Scientist: A histidine sits on a helix in the binding site of our target, a DUF6935 domain-containing protein.

The target sequence is: MNLSEFKKLWDKLGTTEEGAIKCYIIGAIEYVNGNDDGEKMCAMTIPKNYLNKKGLLGPSEKYLLTHMKEQPDTPKSYLGGTPENDYAYSYDNDLVVLENKSQRGEKSSKLFIQSGGKDFPTPVRLRKNKHGYWKLFSTGSIATGVKETEDDDF

The starting 67-residue minibinder is: GFFFFFSEKELYRIVLKLKEMSKDEIKKYLKGKSKKEALVILIYYSAVLEDNSDKAESLLRYFFDND

Co-folded model of the target and the binder:
Amino acid sequence: MNLSEFKKLWDKLGTTEEGAIKCYIIGAIEYVNGNDDGEKMCAMTIPKNYLNKKGLLGPSEKYLLTHMKEQPDTPKSYLGGTPENDYAYSYDNDLVVLENKSQRGEKSSKLFIQSGGKDFPTPVRLRKNKHGYWKLFSTGSIATGVKETEDDDF
Amino acid sequence: GFFFFFSEKELYRIVLKLKEMSKDEIKKYLKGKSKKEALVILIYYSAVLEDNSDKAESLLRYFFDND
């Protein structure tokens, strides 16, 4: 996915909490798959005041991406990846939101999303900006590692 | 994953201790760790603490946004 295609996706999805989180995860998957534009994709989903002078991720968010690149199954686990399917994912998959754990406000929300590779849900905090886009102001939990892929020893 | 330096049991025990600490106490604790160890602790902390997610994010920025 190139950055132009991602911007169209962000314009469509970034108006909901789960859509904004999905866009961050797509940017993270692009990054771990070797697309350097993945950092810019993630940056679009982050509040502007957390970005550096060039409009890119600051060091803490960049460390999260480099950590995920060492364990690339982590972001894939939110879009269909599990140990059983070798973390096979699709951008057509939706996040699994645990609605009974989540709190949705008009301009501030905390969602819990399900990873296919963890035993605990992933909390993500968001705020809606003045243009109607939801921005992630907590991303650290997304980067927690996942279980290793299972090989069938047949 | 986050198990390179710690077992999951160790990480959970560390995070429970950090939950009872002030930001300054957590900063002192993490200064004794490598940057990778601190990252793994803080991302796990942010994942399991519902009431202190702002605290965890603030600490991530403190340790990693200040070169």

How should I read each mutant?

Colleague: The structures and changes in binding are predictions, not measurements. Substitutions are always in the binder, and the partners they touch are the target's.

Scientist: Ser46 in helix 3 hydrogen-bonds to the backbone of target Ser141. Loop residue Glu50 touches Phe112, and its backbone bonds to Lys110. Imagine Ser46 to Gly with Glu50 to Pro. How would affinity compare?

Colleague: Predicted affinity is higher, making this the current lead. Gly46 only grazes the target, while Pro50 keeps both contacts and adds Pro123. Its ring may suit that nonpolar patch, but either substitution could be responsible.

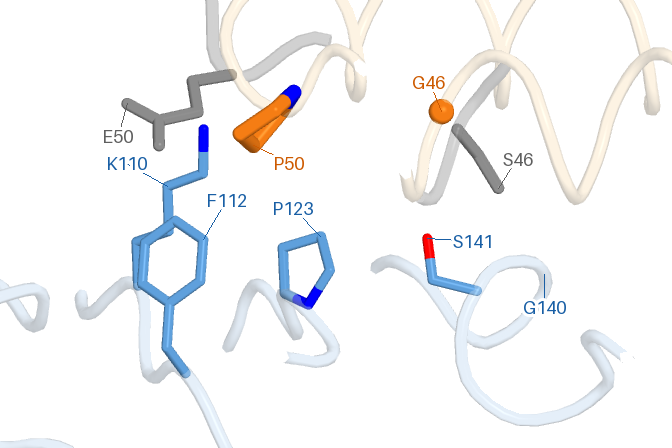
Glu50 to Pro and Ser46 to Gly, old side chains gray and new orange, with target Lys110, Phe112, Pro123 and Ser141 blue. These views use one predicted model apiece and draw its polar contacts as dashes; only those that persist from model to model count as bonds in the text.

Scientist: Leu39 in helix 3 rests against target Tyr63 and His67. Is Leu39 to Val stronger, weaker or unchanged?

Colleague: A weaker binder, by prediction. Valine keeps Tyr63 but loses His67, probably because it is shorter.

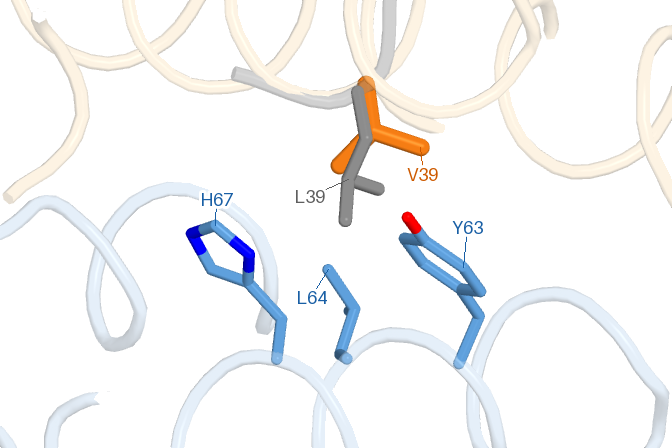
Leu39 to Val beside target Tyr63, Leu64 and His67.

Scientist: Asp65 in helix 4 hydrogen-bonds to target Ser60's side chain and backbone. How does Asp65 to Tyr, with Leu39 to Asn, change affinity?

Colleague: It is expected to fall sharply, and no reliable pose emerges. Losing both nonpolar packing and hydrogen bonds is a plausible cause.

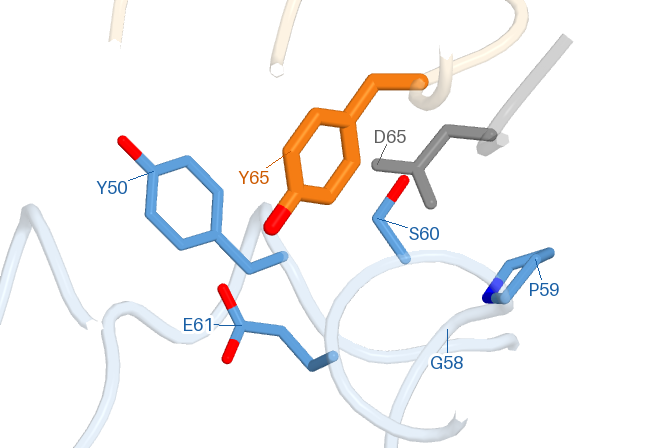
Asp65 to Tyr near target Pro59, Ser60 and Glu61.

Scientist: Loop residue Phe5 grazes target Glu70 and Gln71, and Pro50 lies against Phe112 and Pro123. Suppose we make Phe5 to Tyr and Pro50 to Gly?

Colleague: Modelled affinity is lower than the current lead's. Tyr5 has no lasting contact, and Gly50 merely brushes Phe112. Glycine may also loosen the loop.

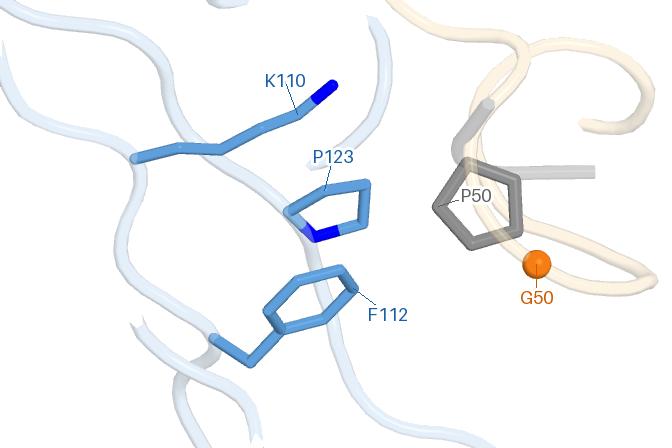
Pro50 to Gly with target Lys110, Phe112 and Pro123.

Scientist: Glu8 in helix 1 just reaches target Phe120. Where would you sort Glu8 to Lys?

Colleague: Among the stronger predicted binders, so it becomes the current lead. Lys8 finds no steady partner, though binder Tyr44 gains a hydrogen bond to target Gly145's backbone. A positive charge may suit nearby target Asp119.

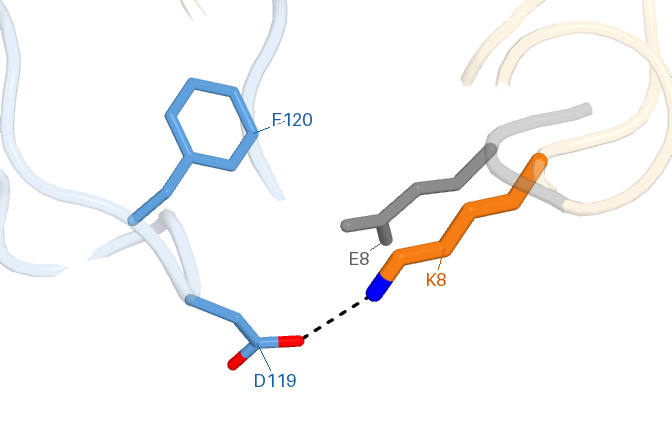
Glu8 to Lys near target Asp119 and Phe120.

Scientist: Loop residue Phe2 bonds through its backbone to target Gln71. What does Phe2 to Glu do to affinity?

Colleague: It raises predicted affinity and is carried forward. Glu2 touches His67 and Thr144 and hydrogen-bonds to His67 and Gly145's backbone. The carboxylate probably helps by accepting bonds that a phenyl ring cannot.

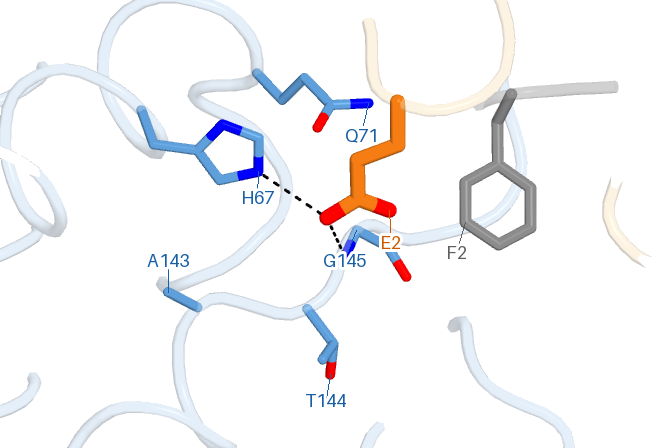
Phe2 to Glu near target His67, Thr144 and Gly145, with the old binder laid onto the new pose.

Scientist: Gly1 at the terminus skims target Gln71, Val40 in helix 3 skims His67, and Ser53 in helix 4 skims Lys110 and Arg125. Picture Gly1 to Ser, Val40 to Ile and Ser53 to Asp together.

Colleague: Computed affinity is higher, and all three enter the current lead. Ser1 still hardly touches, Ile40 settles against His67, and Asp53 forms a salt bridge with Arg125 and a hydrogen bond with Ser138. Fuller packing and polar pairing could both contribute.

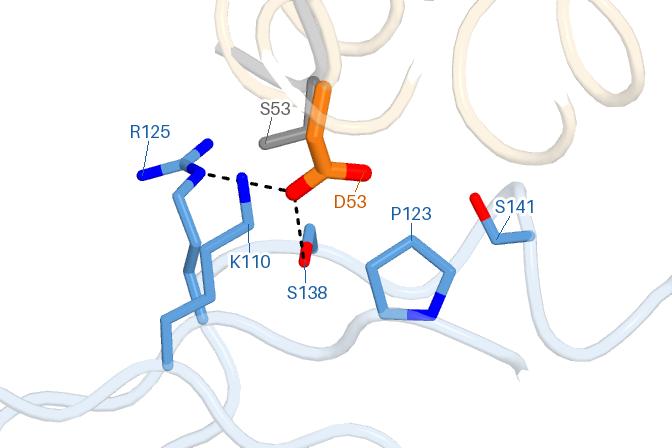
Ser53 to Asp with target Lys110, Arg125 and Ser138.

Scientist: Glu57 in helix 4 touches target Ser138 and bonds to the backbones of Thr139 and Gly140, but sits near the like-charged Glu61. Is Glu57 to Met stronger, weaker or neither?

Colleague: Essentially no change is predicted, so Glu57 stays. Methionine keeps only Ser138. Relief from repulsion may offset the lost bonds.

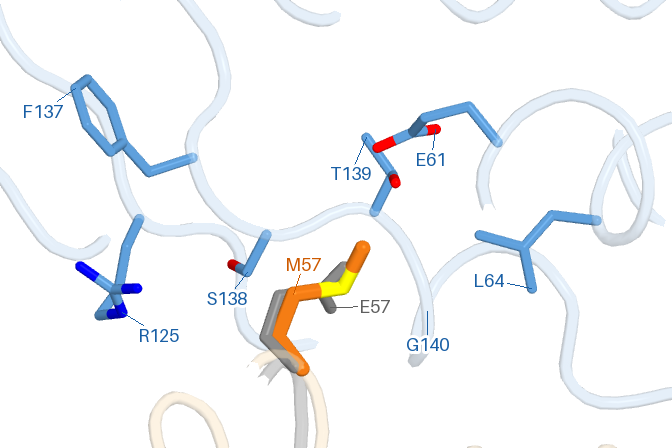
Glu57 to Met among target Glu61, Ser138, Thr139 and Gly140.

Scientist: Glu2 bonds to target His67 and Gly145, Leu39 meets Tyr63 and His67, and Phe64 in helix 4 covers Ser60 and Tyr63. How do Glu2 to Ala, Leu39 to Phe and Phe64 to Val change affinity?

Colleague: They lower it greatly in the prediction. Ala2 loses contact, and a salt bridge the current lead makes from Lys8 to target Asp119 disappears. Phe39 adds Leu64 and Val64 adds Pro59, so touching more residues need not mean a better design. The blame cannot be divided.

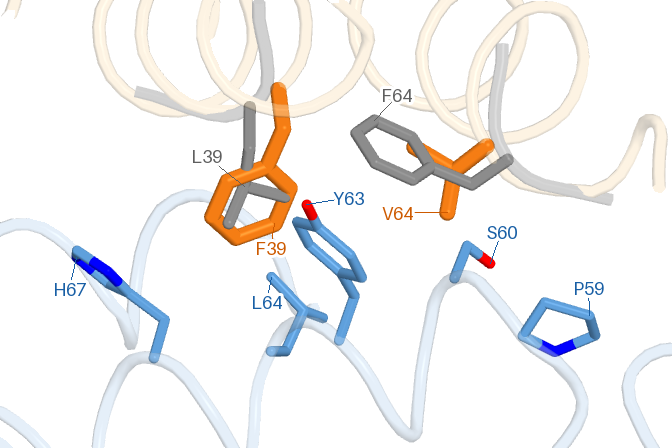
Leu39 to Phe and Phe64 to Val beside target Pro59, Tyr63, Leu64 and His67.

Scientist: In helix 4, Asp54 leans on target Arg125, and Ser58 has no regular partner. Imagine Asp54 to Glu with Ser58 to Lys.

Colleague: Expected affinity is lower. Glu54 still meets Arg125, and Lys58 stays unengaged. Binder Asp53 trades its Ser138 bond for a salt bridge with Lys110, but the contacts give no clear explanation.

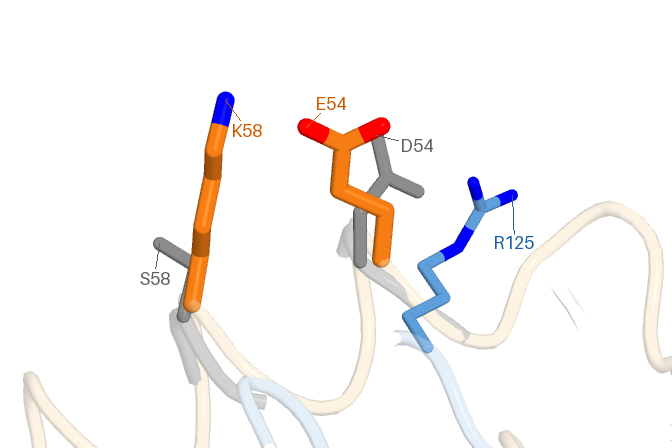
Asp54 to Glu and Ser58 to Lys with target Arg125.

Scientist: Asp53 pairs with target Arg125 and Ser138. Which bin takes Asp53 to Asn?

Colleague: No appreciable change in predicted binding, so Asp53 remains. Asparagine hydrogen-bonds to Ser138 and Ser141, which may compensate for the missing salt bridge.

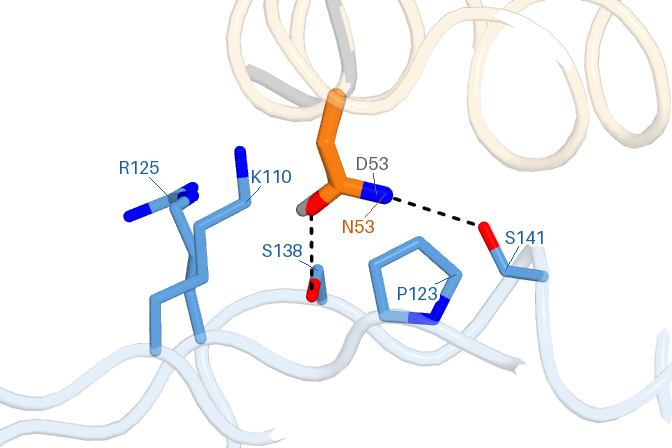
Asp53 to Asn near target Arg125, Ser138 and Ser141.

Scientist: Leu39 still spans target Tyr63 and His67. How does Leu39 to Val affect the current lead?

Colleague: It lowers modelled affinity here too. Valine again misses His67, supporting the idea that reach matters.

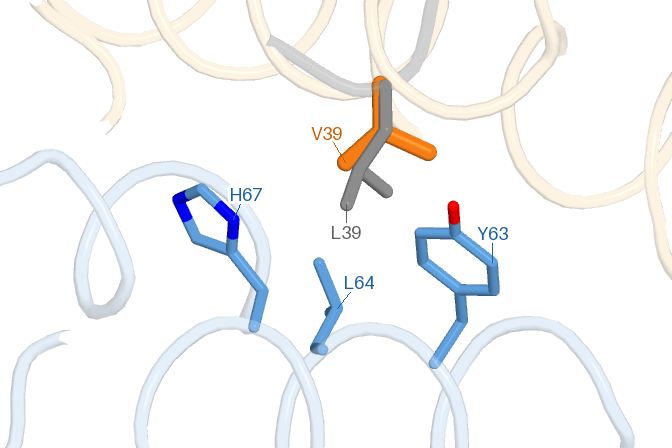
Leu39 to Val with target Tyr63, Leu64 and His67.

Scientist: Glu2 holds target His67 and Gly145, and Asp53 holds Arg125 and Ser138. How would a mutant with Glu2 to Lys and Asp53 to Gln compare?

Colleague: Its predicted affinity is lower. Lys2 has no stable contact. Gln53 lacks the salt bridge but bonds to Ser138, Ser141 and Pro123's backbone. Since asparagine is tolerated there, I suspect position 2, though this mutant doesn't isolate it.

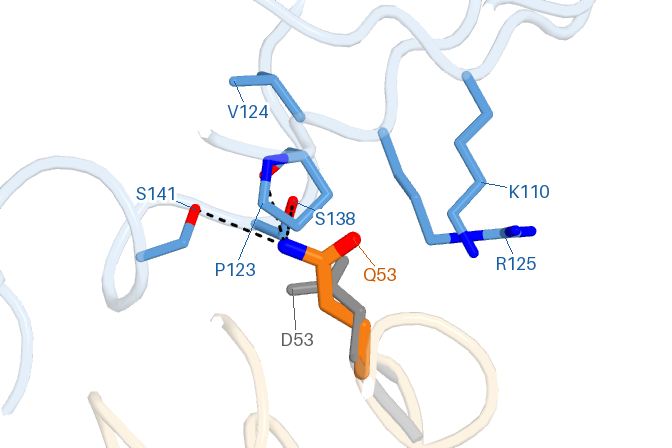
Asp53 to Gln among target Pro123, Arg125, Ser138 and Ser141.

Scientist: Phe5 now has no consistent target contact. Is Phe5 to Tyr alone stronger, weaker or unchanged?

Colleague: Computed binding is about unchanged, and Phe5 stays. Tyrosine finds no partner either, which points to Pro50 to Gly as the likely cause of that earlier loss.

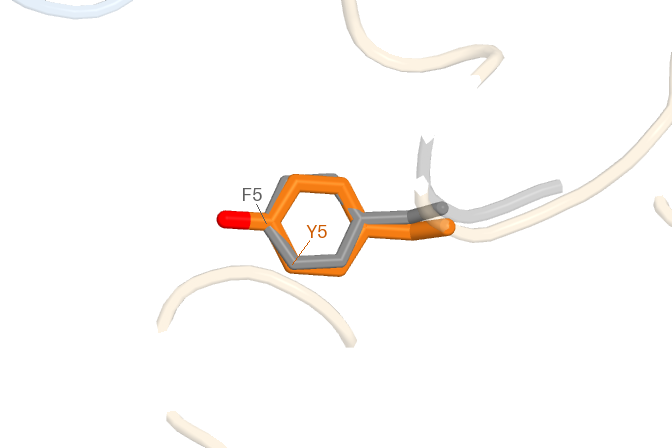
Phe5 to Tyr, with no target residue close enough to draw.

Scientist: Ile40 touches target His67, and Asp65 bonds to Ser60. Arg61 in helix 4 lies against Tyr50 and forms a salt bridge with Glu61. What do Ile40 to Met, Arg61 to Lys and Asp65 to Ser do?

Colleague: Predicted affinity drops steeply, with no trustworthy pose to inspect. Both mutants replacing Asp65 fare badly, hinting that its bonds matter, but both carry other substitutions.

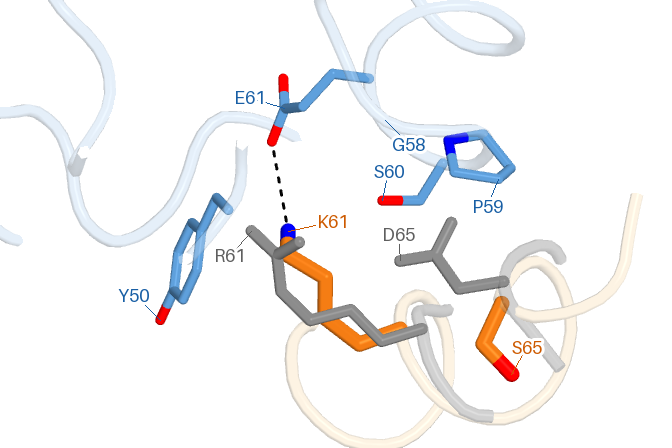
Arg61 to Lys and Asp65 to Ser near target Tyr50, Ser60 and Glu61.

Scientist: Ile43 in helix 3 nestles against target Gly140, Ala143 and Thr144. Imagine only Ile43 to Leu.

Colleague: Modelled affinity is far lower. Leucine exchanges Thr144 for Leu64, and binder Ile40 loses His67. The side chains are the same size, so this spot probably selects for isoleucine's branching.

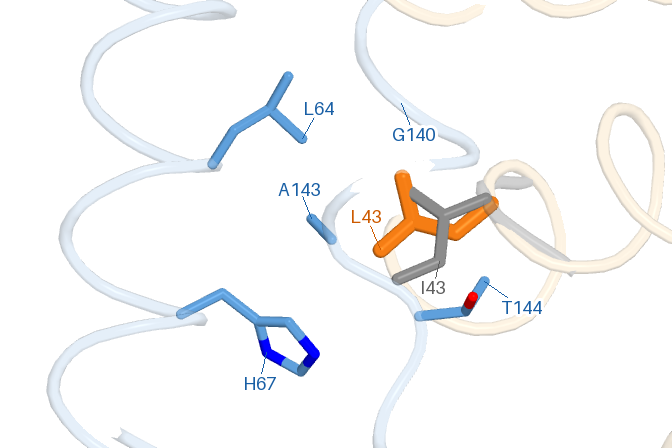
Ile43 to Leu among target Leu64, Gly140, Ala143 and Thr144.

Scientist: Val48 in helix 3 lacks a steady partner, while Phe64 rests on target Ser60 and Tyr63. How would you class Val48 to Asp with Phe64 to His?

Colleague: As a much weaker predicted binder, without a dependable pose. Histidine may weaken nonpolar packing, or aspartate may destabilize the helix.

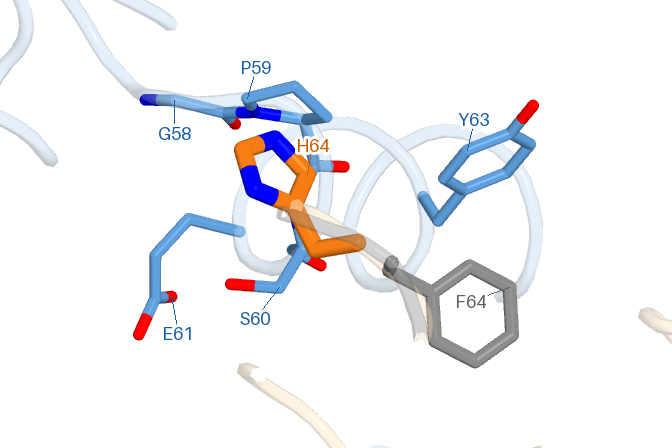
Phe64 to His near target Ser60 and Tyr63, with the mutant laid onto the earlier design's pose.

Scientist: Pro50 contacts target Lys110, Phe112 and Pro123. How does Pro50 to Asp change affinity?

Colleague: It is predicted to lower it. Asp50 loses those contacts, although binder Asp51 and Asp53 gain salt bridges to Lys110. Charge pairing apparently cannot replace proline's packing and rigidity.

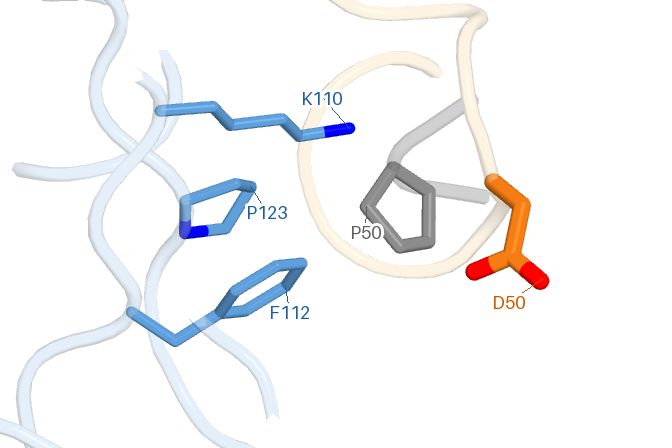
Pro50 to Asp beside target Lys110, Phe112 and Pro123.

Scientist: Glu2 links target His67 and Gly145's backbone. How would Glu2 to Tyr compare?

Colleague: Expected affinity is lower. Tyrosine lies against Gln71 instead. Like alanine and lysine, it gives up both hydrogen bonds, the likely cost.

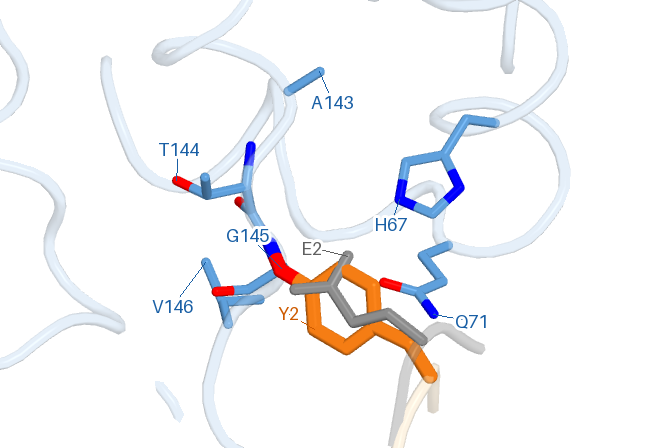
Glu2 to Tyr near target His67, Gln71 and Gly145.

Scientist: Which design is best overall?

Colleague: The one carrying Gly1 to Ser, Phe2 to Glu, Glu8 to Lys, Val40 to Ile, Ser46 to Gly, Glu50 to Pro and Ser53 to Asp. It is predicted to bind far better than the start, with a confidently modelled interface.

Its sequence is: SEFFFFSKKELYRIVLKLKEMSKDEIKKYLKGKSKKEALIILIYYGAVLPDNDDKAESLLRYFFDND

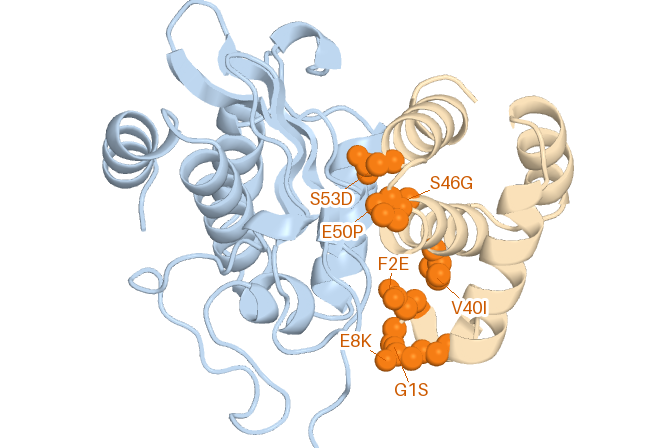
The final complex, target pale blue and binder pale orange, with side chains that differ from the start as orange spheres.

Scientist: So what does this target want from a binder?

Colleague: The predictions favor closely fitted nonpolar side chains: Ile43 against target Gly140, Ala143 and Thr144, Leu39 reaching Tyr63 and His67, and Pro50 against Phe112 and Pro123. They also favor Glu2 bonding to His67 and Gly145, lysine over glutamate at binder position 8, and aspartate or asparagine at 53 bonding to Ser138. Binder Ile40, Arg61, Phe64 and Asp65 look worth keeping, though that evidence comes only from combined substitutions.

They argue against shortening Leu39, moving Ile43's branch, putting glycine or aspartate at position 50, or giving up Glu2's hydrogen bonds.